Changing a nanobody against the protease Prp

Our target is the ribosomal processing cysteine protease Prp from Dialister micraerophilus.

Target sequence: MIIVKLSYGKESLFCDKFSVSGHADAYSDSLGYDIVCASVSAIVLTTALGLRDVLKINGQFDSDIGILKVDLNKKSTKESEIIIQTMLEGLREISRQYPGRIKLIESRG

Starting nanobody, numbered sequentially along the chain: EVQLVESGGGVVQPGGSLRLSCVASRITSSLFAMAWYRQTPGNQRDWLATIFILGFRNYADSVKGRFTVSRDNAKNTVYLQMNSLRPEDTALYYCRDIVNDYWGQGTLVTVSS

A model of the two together, with the target as the first chain:
Amino acid sequence: MIIVKLSYGKESLFCDKFSVSGHADAYSDSLGYDIVCASVSAIVLTTALGLRDVLKINGQFDSDIGILKVDLNKKSTKESEIIIQTMLEGLREISRQYPGRIKLIESRG
Amino acid sequence: EVQLVESGGGVVQPGGSLRLSCVASRITSSLFAMAWYRQTPGNQRDWLATIFILGFRNYADSVKGRFTVSRDNAKNTVYLQMNSLRPEDTALYYCRDIVNDYWGQGTLVTVSS
């Protein structure tokens, strides 16, 4: 199962951090790859690029350990929240198509 | 143009280990998914492992627990760490860029006493 964790600050409507980890376990011999892992990678990578390279938010973006971690260092904006909510809509659609493969966890504080 | 170059093959005794490397000549060849395959004469290429750009991994049952795939984004390199090698692991090993369907030339692994 792929786990997506999002953190919101107590006094902010905007997501401050998120992480993506785990495995979808949806490898298909007929496709030759795991379509859920591929779809999630594309959606989440695009989100990270939008935050870092389009909005130019000076945060922490770490993908070298088999997990993506994004920390906006309290510099989230309305624009960053739109990008993150767009990511979530994409992930929810993948989860509907492939039940039991993705879990979204939100927290405040 | 993209080129994939495997290295690290050789002769090793049963129970030994090898680490294979696959270097991509251009960043675009490693965008989303890289895989390792192996082939013996007269047979189809067998899928072994896949690693995605964010580090998600899949393994074939035949190598799960013995082989580990990893990547170094700074070097555009994917690795296959092979442990507890057996004579049946003797094969030509290929890396593949799944999205662009590019293959390397292969590196030979021989496991024999």

All structures and binding changes here are computed, with none measured in the lab.

We begin with L54F + N58F + I98L, which brings a large loss in predicted affinity. In the parent, our best design so far, CDR2 residue Leu54 touches the target's Ser41 and Val44, and Asn58 hydrogen-bonds to its Asp34. Ile98 in CDR3 meets its Tyr33. The mutant cannot be placed reliably, and we cannot single out a culprit.

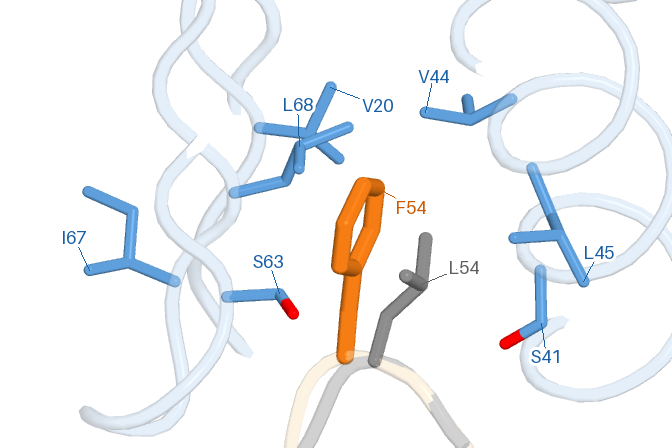
L54F, laid onto the parent's pose near target Ser41, Val44 and Leu45, with the old side chain gray, the new one orange and target residues blue. Only one of the repeated predictions is pictured each time, with dashes for its possible hydrogen bonds; the text goes by what most predictions agree on, which may be fewer bonds.

Introducing F56W sharply decreases predicted affinity. Phe56, in CDR2, sits in a largely nonpolar pocket formed by target Ile2, Val20, Ser21, Gly22, Cys37 and Val40. Tryptophan yields no dependable complex, perhaps because its double ring needs more room.

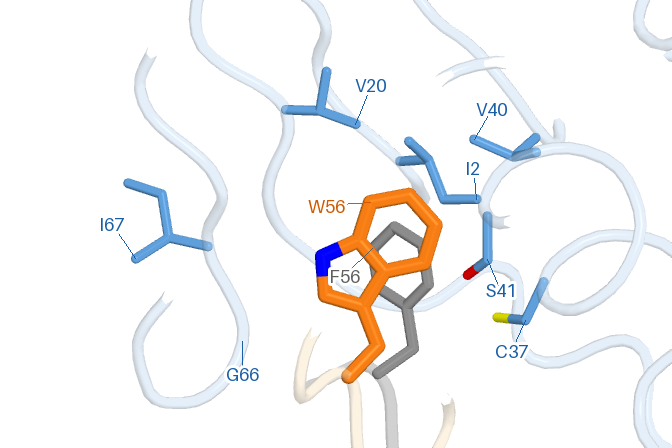
F56W near target Ile2, Val20, Cys37 and Val40.

Should we make N58R, recognition of the target is expected to deteriorate badly. Asn58 rests against target Tyr27 and hydrogen-bonds to Asp34. Arginine might seem a natural partner for aspartate, yet no clear binding mode emerges. The short amide may simply have the reach that suits this spot.

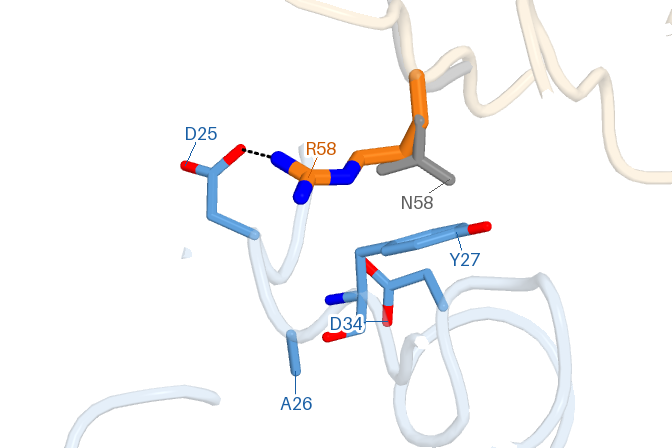
N58R near target Asp25, Tyr27 and Asp34.

L54I is an improvement for predicted binding. Isoleucine keeps leucine's contacts with Ser41 and Val44 on the target helix and adds Leu45. The two side chains are the same size, but isoleucine branches closer to the backbone, which probably fits this surface better. This mutant becomes the parent.

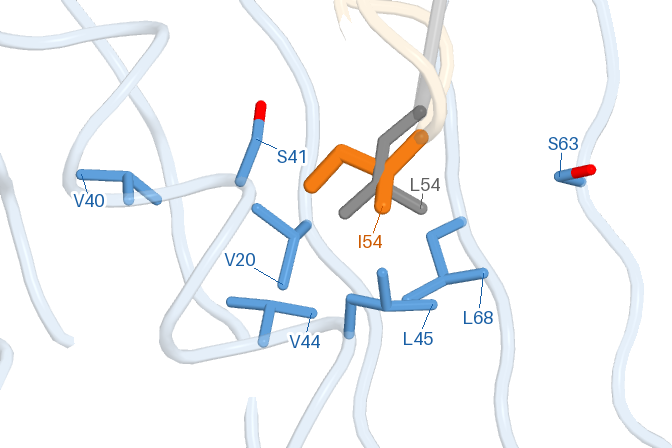
L54I near target Ser41, Val44 and Leu45.

With F32W, predicted affinity falls steeply. Phe32, in CDR1, lies over target Ala38, Ser41 and Ala42, small residues that let a ring come close to the helix. The mutant's position is uncertain, so crowding by the larger ring is only a guess.

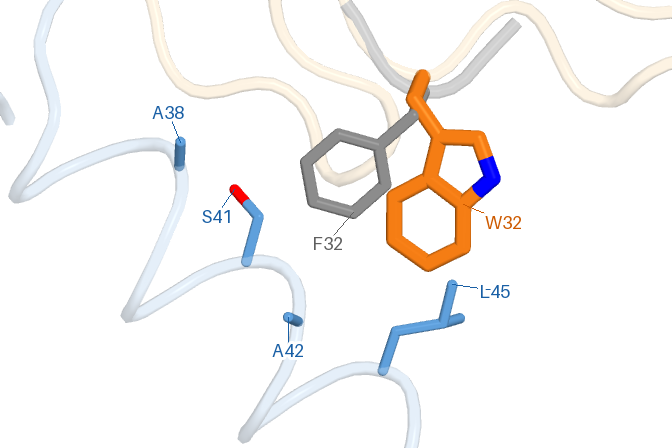
F32W near target Ala38, Ser41 and Ala42.

Putting G55S into CDR2 lowers modelled affinity. Gly55 only grazes target Gly66. Serine gains a hydrogen bond to target Ser63, but the neighboring Ile54 loses its contact with Leu45. The new bond apparently fails to pay for that lost packing.

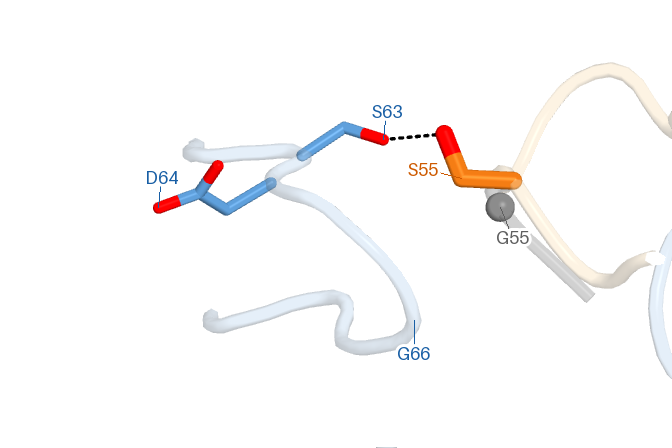
G55S near target Ser63, Asp64 and Gly66.

If we make G55D instead, predicted recognition deteriorates greatly. Glycine's faint contact with target Gly66 gives way to a complex that cannot be modelled with confidence. One possible reason is that the new negative charge comes near the target's Asp64.

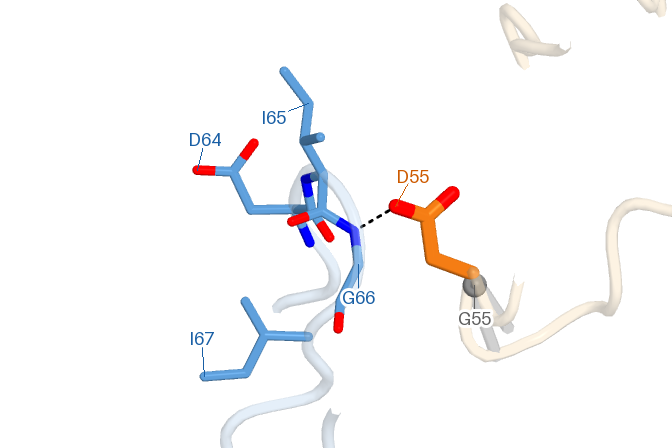
G55D near target Asp64, Ile65 and Gly66.

The swap I54F is a major setback for predicted binding. Ile54 nestles against target Ser41, Val44 and Leu45, whereas phenylalanine leaves the docking unresolved. This swap was made alone, so it suggests that a broad, flat ring is a poor match for the site.

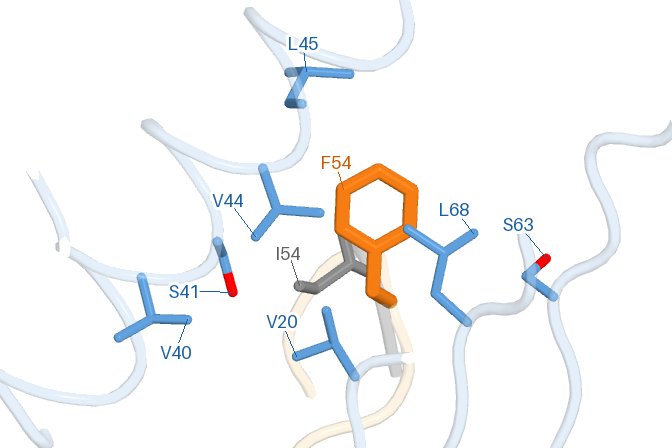
I54F near target Ser41, Val44 and Leu45.

F56L gives a gain in predicted affinity. Leucine retains target Ile2, Ser21, Cys37 and Val40 but gives up Val20 and Gly22, while the binder's Phe52 loses touch with target Asp34. The contacts alone do not explain the gain, though a smaller nonpolar group may sit more easily in the pocket. We carry Leu56 forward alongside Ile54.

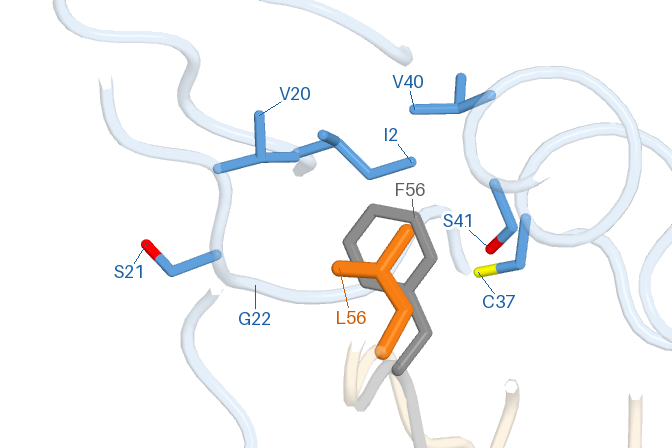
F56L near target Ile2, Ser21, Cys37 and Val40.

Introducing F32H + F52I + N58R greatly reduces computed affinity. In the parent, Phe32 and the CDR2 residue Phe52 cover the target helix around Ala38 and Ser41, and Asn58 bonds to target Asp34. The mutant has no trustworthy placement. N58R was already unfavorable alone, so we learn little about the other two swaps.

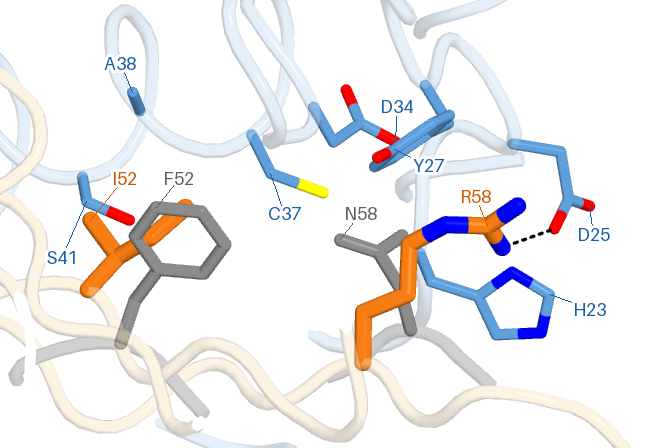
N58R and F52I near target Asp34, Cys37, Ala38 and Ser41.

Should we combine F52W + G55Y + R57K, recognition is predicted to improve. Trp52 keeps target Cys37 and Ala38, trading Ser41 for Tyr33 and Asp34. Tyr55 stretches across target Ser63, Gly66, Ile67 and Leu68, where glycine offered almost nothing. Lys57 hydrogen-bonds to the target backbone at Gly66, where arginine used Ile65.

Elsewhere in the binder, Phe32 exchanges target Ala38 for Leu45, and Ile54 picks up Val40. Broader aromatic coverage is a plausible explanation, but no single swap can take the credit. All three enter the parent.

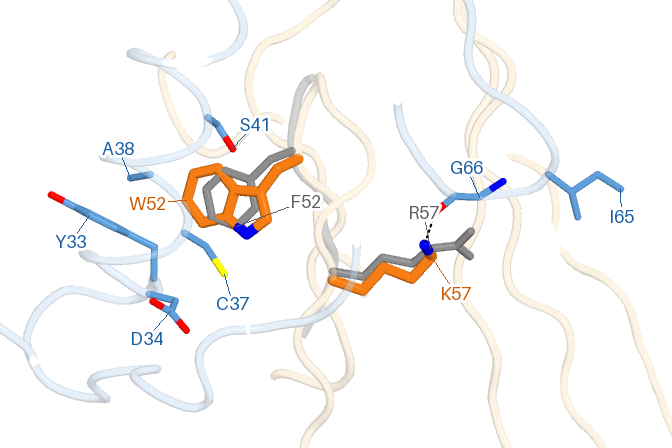
F52W and R57K near target Tyr33, Asp34, Ile65 and Gly66.

W52L + L56T + N58V is a severe setback for modelled binding. It removes the ring beside target Tyr33, puts a smaller, more polar residue at the Ile2 pocket, and discards the amide that bonds to Asp34. No convincing complex results, and any of these changes could be responsible.

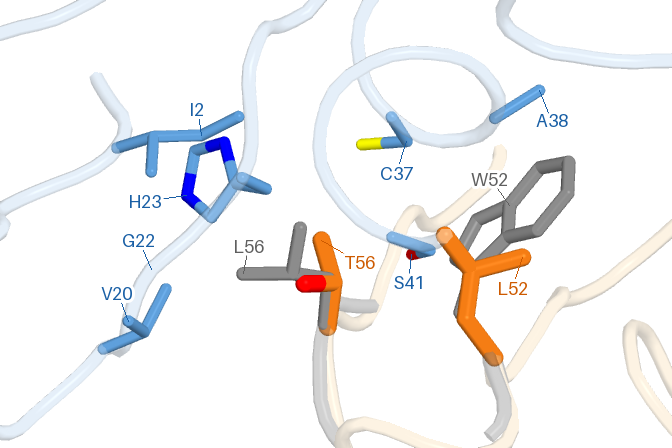
L56T and W52L, laid onto the parent's pose near target Ile2, Val20, Cys37 and Ala38.

For I53A + I54L + Y55D, predicted affinity drops a long way. In the parent, these CDR2 neighbors span the target from Leu45, which Ile53 touches, to the stretch around Leu68, which Ile54 and Tyr55 share. The mutant trims that nonpolar surface and adds a charge. Its docking is unclear, and the effects cannot be separated here.

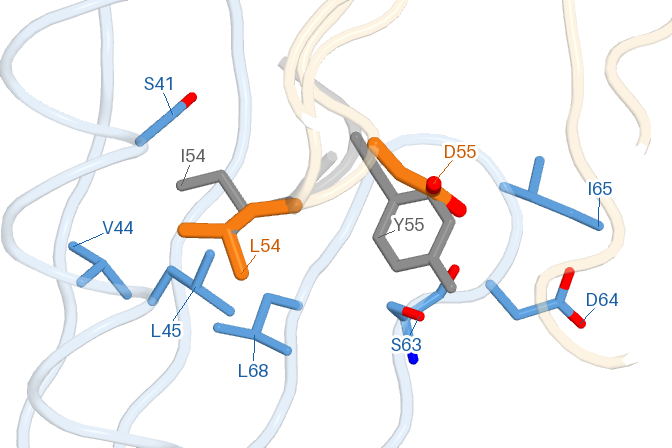
I54L and Y55D near target Val44, Leu45, Ser63 and Asp64.

Introducing I54L by itself markedly decreases predicted affinity. This time we can see what changes: leucine holds on to target Val44, Leu45 and Leu68 but loses Val40 and Ser41. Isoleucine has now beaten leucine in two backgrounds, which points to shape mattering as well as hydrophobicity.

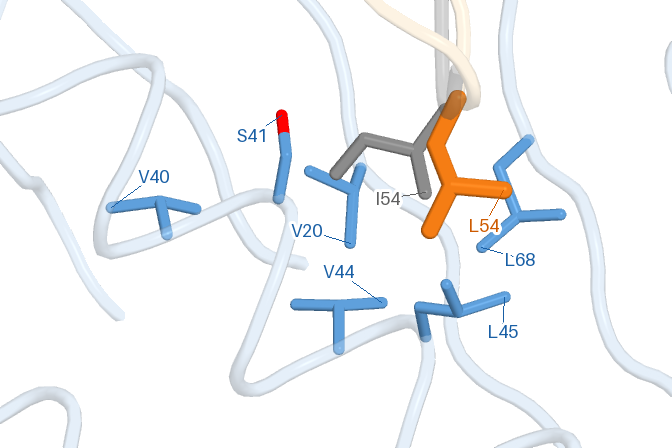
I54L near target Val40, Ser41, Val44 and Leu45.

Should L56E be made, recognition is expected to become much poorer. Leu56 meets target Ile2, Ser21, Gly22, Cys37 and Val40. Glutamate keeps only Cys37 and forms a hydrogen bond to Ser41. Meanwhile, the binder's Ile54 loses target Leu45, and Lys57 loses its backbone bond. A charge in this nonpolar pocket seems to unsettle the surrounding loop.

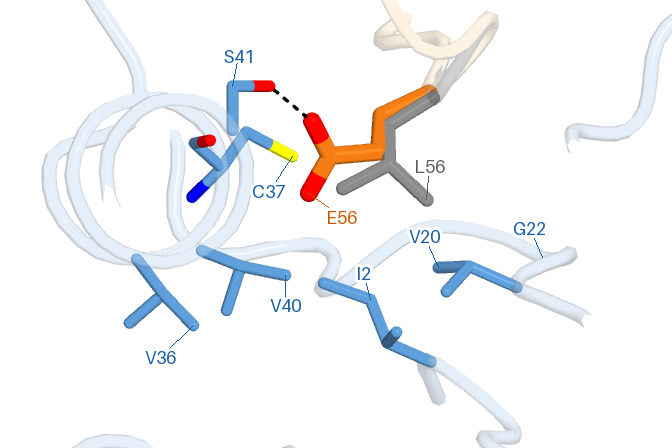
L56E near target Ile2, Cys37, Val40 and Ser41.

W52I is a large step backward for predicted binding. Trp52 spreads over target Tyr33, Asp34, Cys37 and Ala38, and with isoleucine there is no reliable placement. A compact branched side chain probably cannot cover the surface that a ring does.

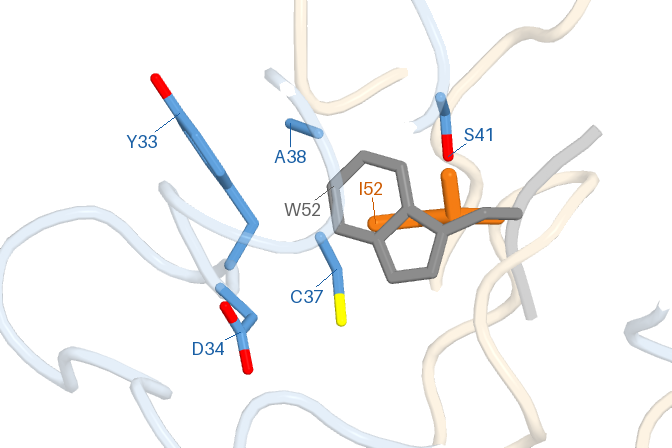
W52I near target Tyr33, Asp34, Cys37 and Ala38.

Our best design therefore carries F52W + L54I + G55Y + F56L + R57K. It is predicted to bind far better than the start, with a confidently modelled interface.

Final sequence: EVQLVESGGGVVQPGGSLRLSCVASRITSSLFAMAWYRQTPGNQRDWLATIWIIYLKNYADSVKGRFTVSRDNAKNTVYLQMNSLRPEDTALYYCRDIVNDYWGQGTLVTVSS

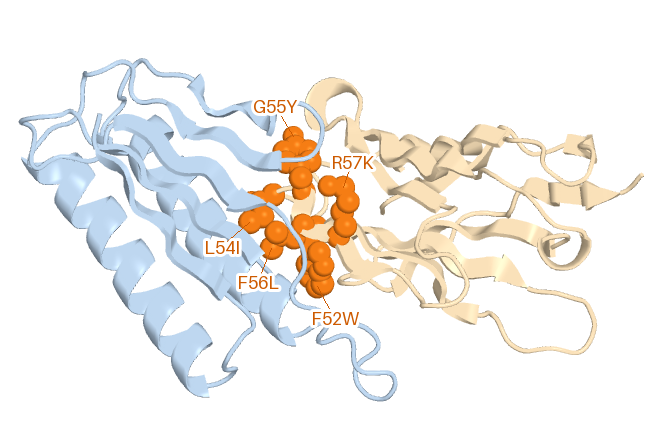
The final complex, with the target pale blue, the binder pale orange and side chains that differ from the start as orange spheres.

So what does this target want? The predictions favor an interface carried mainly by CDR2, with closely fitted nonpolar side chains. They prefer an aromatic at binder position 52 over target Cys37 and Ala38, isoleucine at 54 against the helix from Val40 to Leu45, and leucine at 56 in the pocket beside Ile2. Trp52, Tyr55 and Lys57 are supported as a set, with the last two engaging the target around Gly66.

They also favor keeping the binder's Phe32 on the helix and Asn58 bonded to target Asp34. Further modelled contacts join the binder's Ile53 to Leu45, Ile98 to Tyr33, and framework Trp47 to Tyr27, while framework Lys64 forms a salt bridge with target Asp25.

The predictions argue against tryptophan at binder position 32 or 56, isoleucine at 52, leucine or phenylalanine at 54, serine at 55, acidic residues at 55 or 56, and arginine at 58. Against this target, they favor a good fit over a new hydrogen bond that costs nonpolar contact.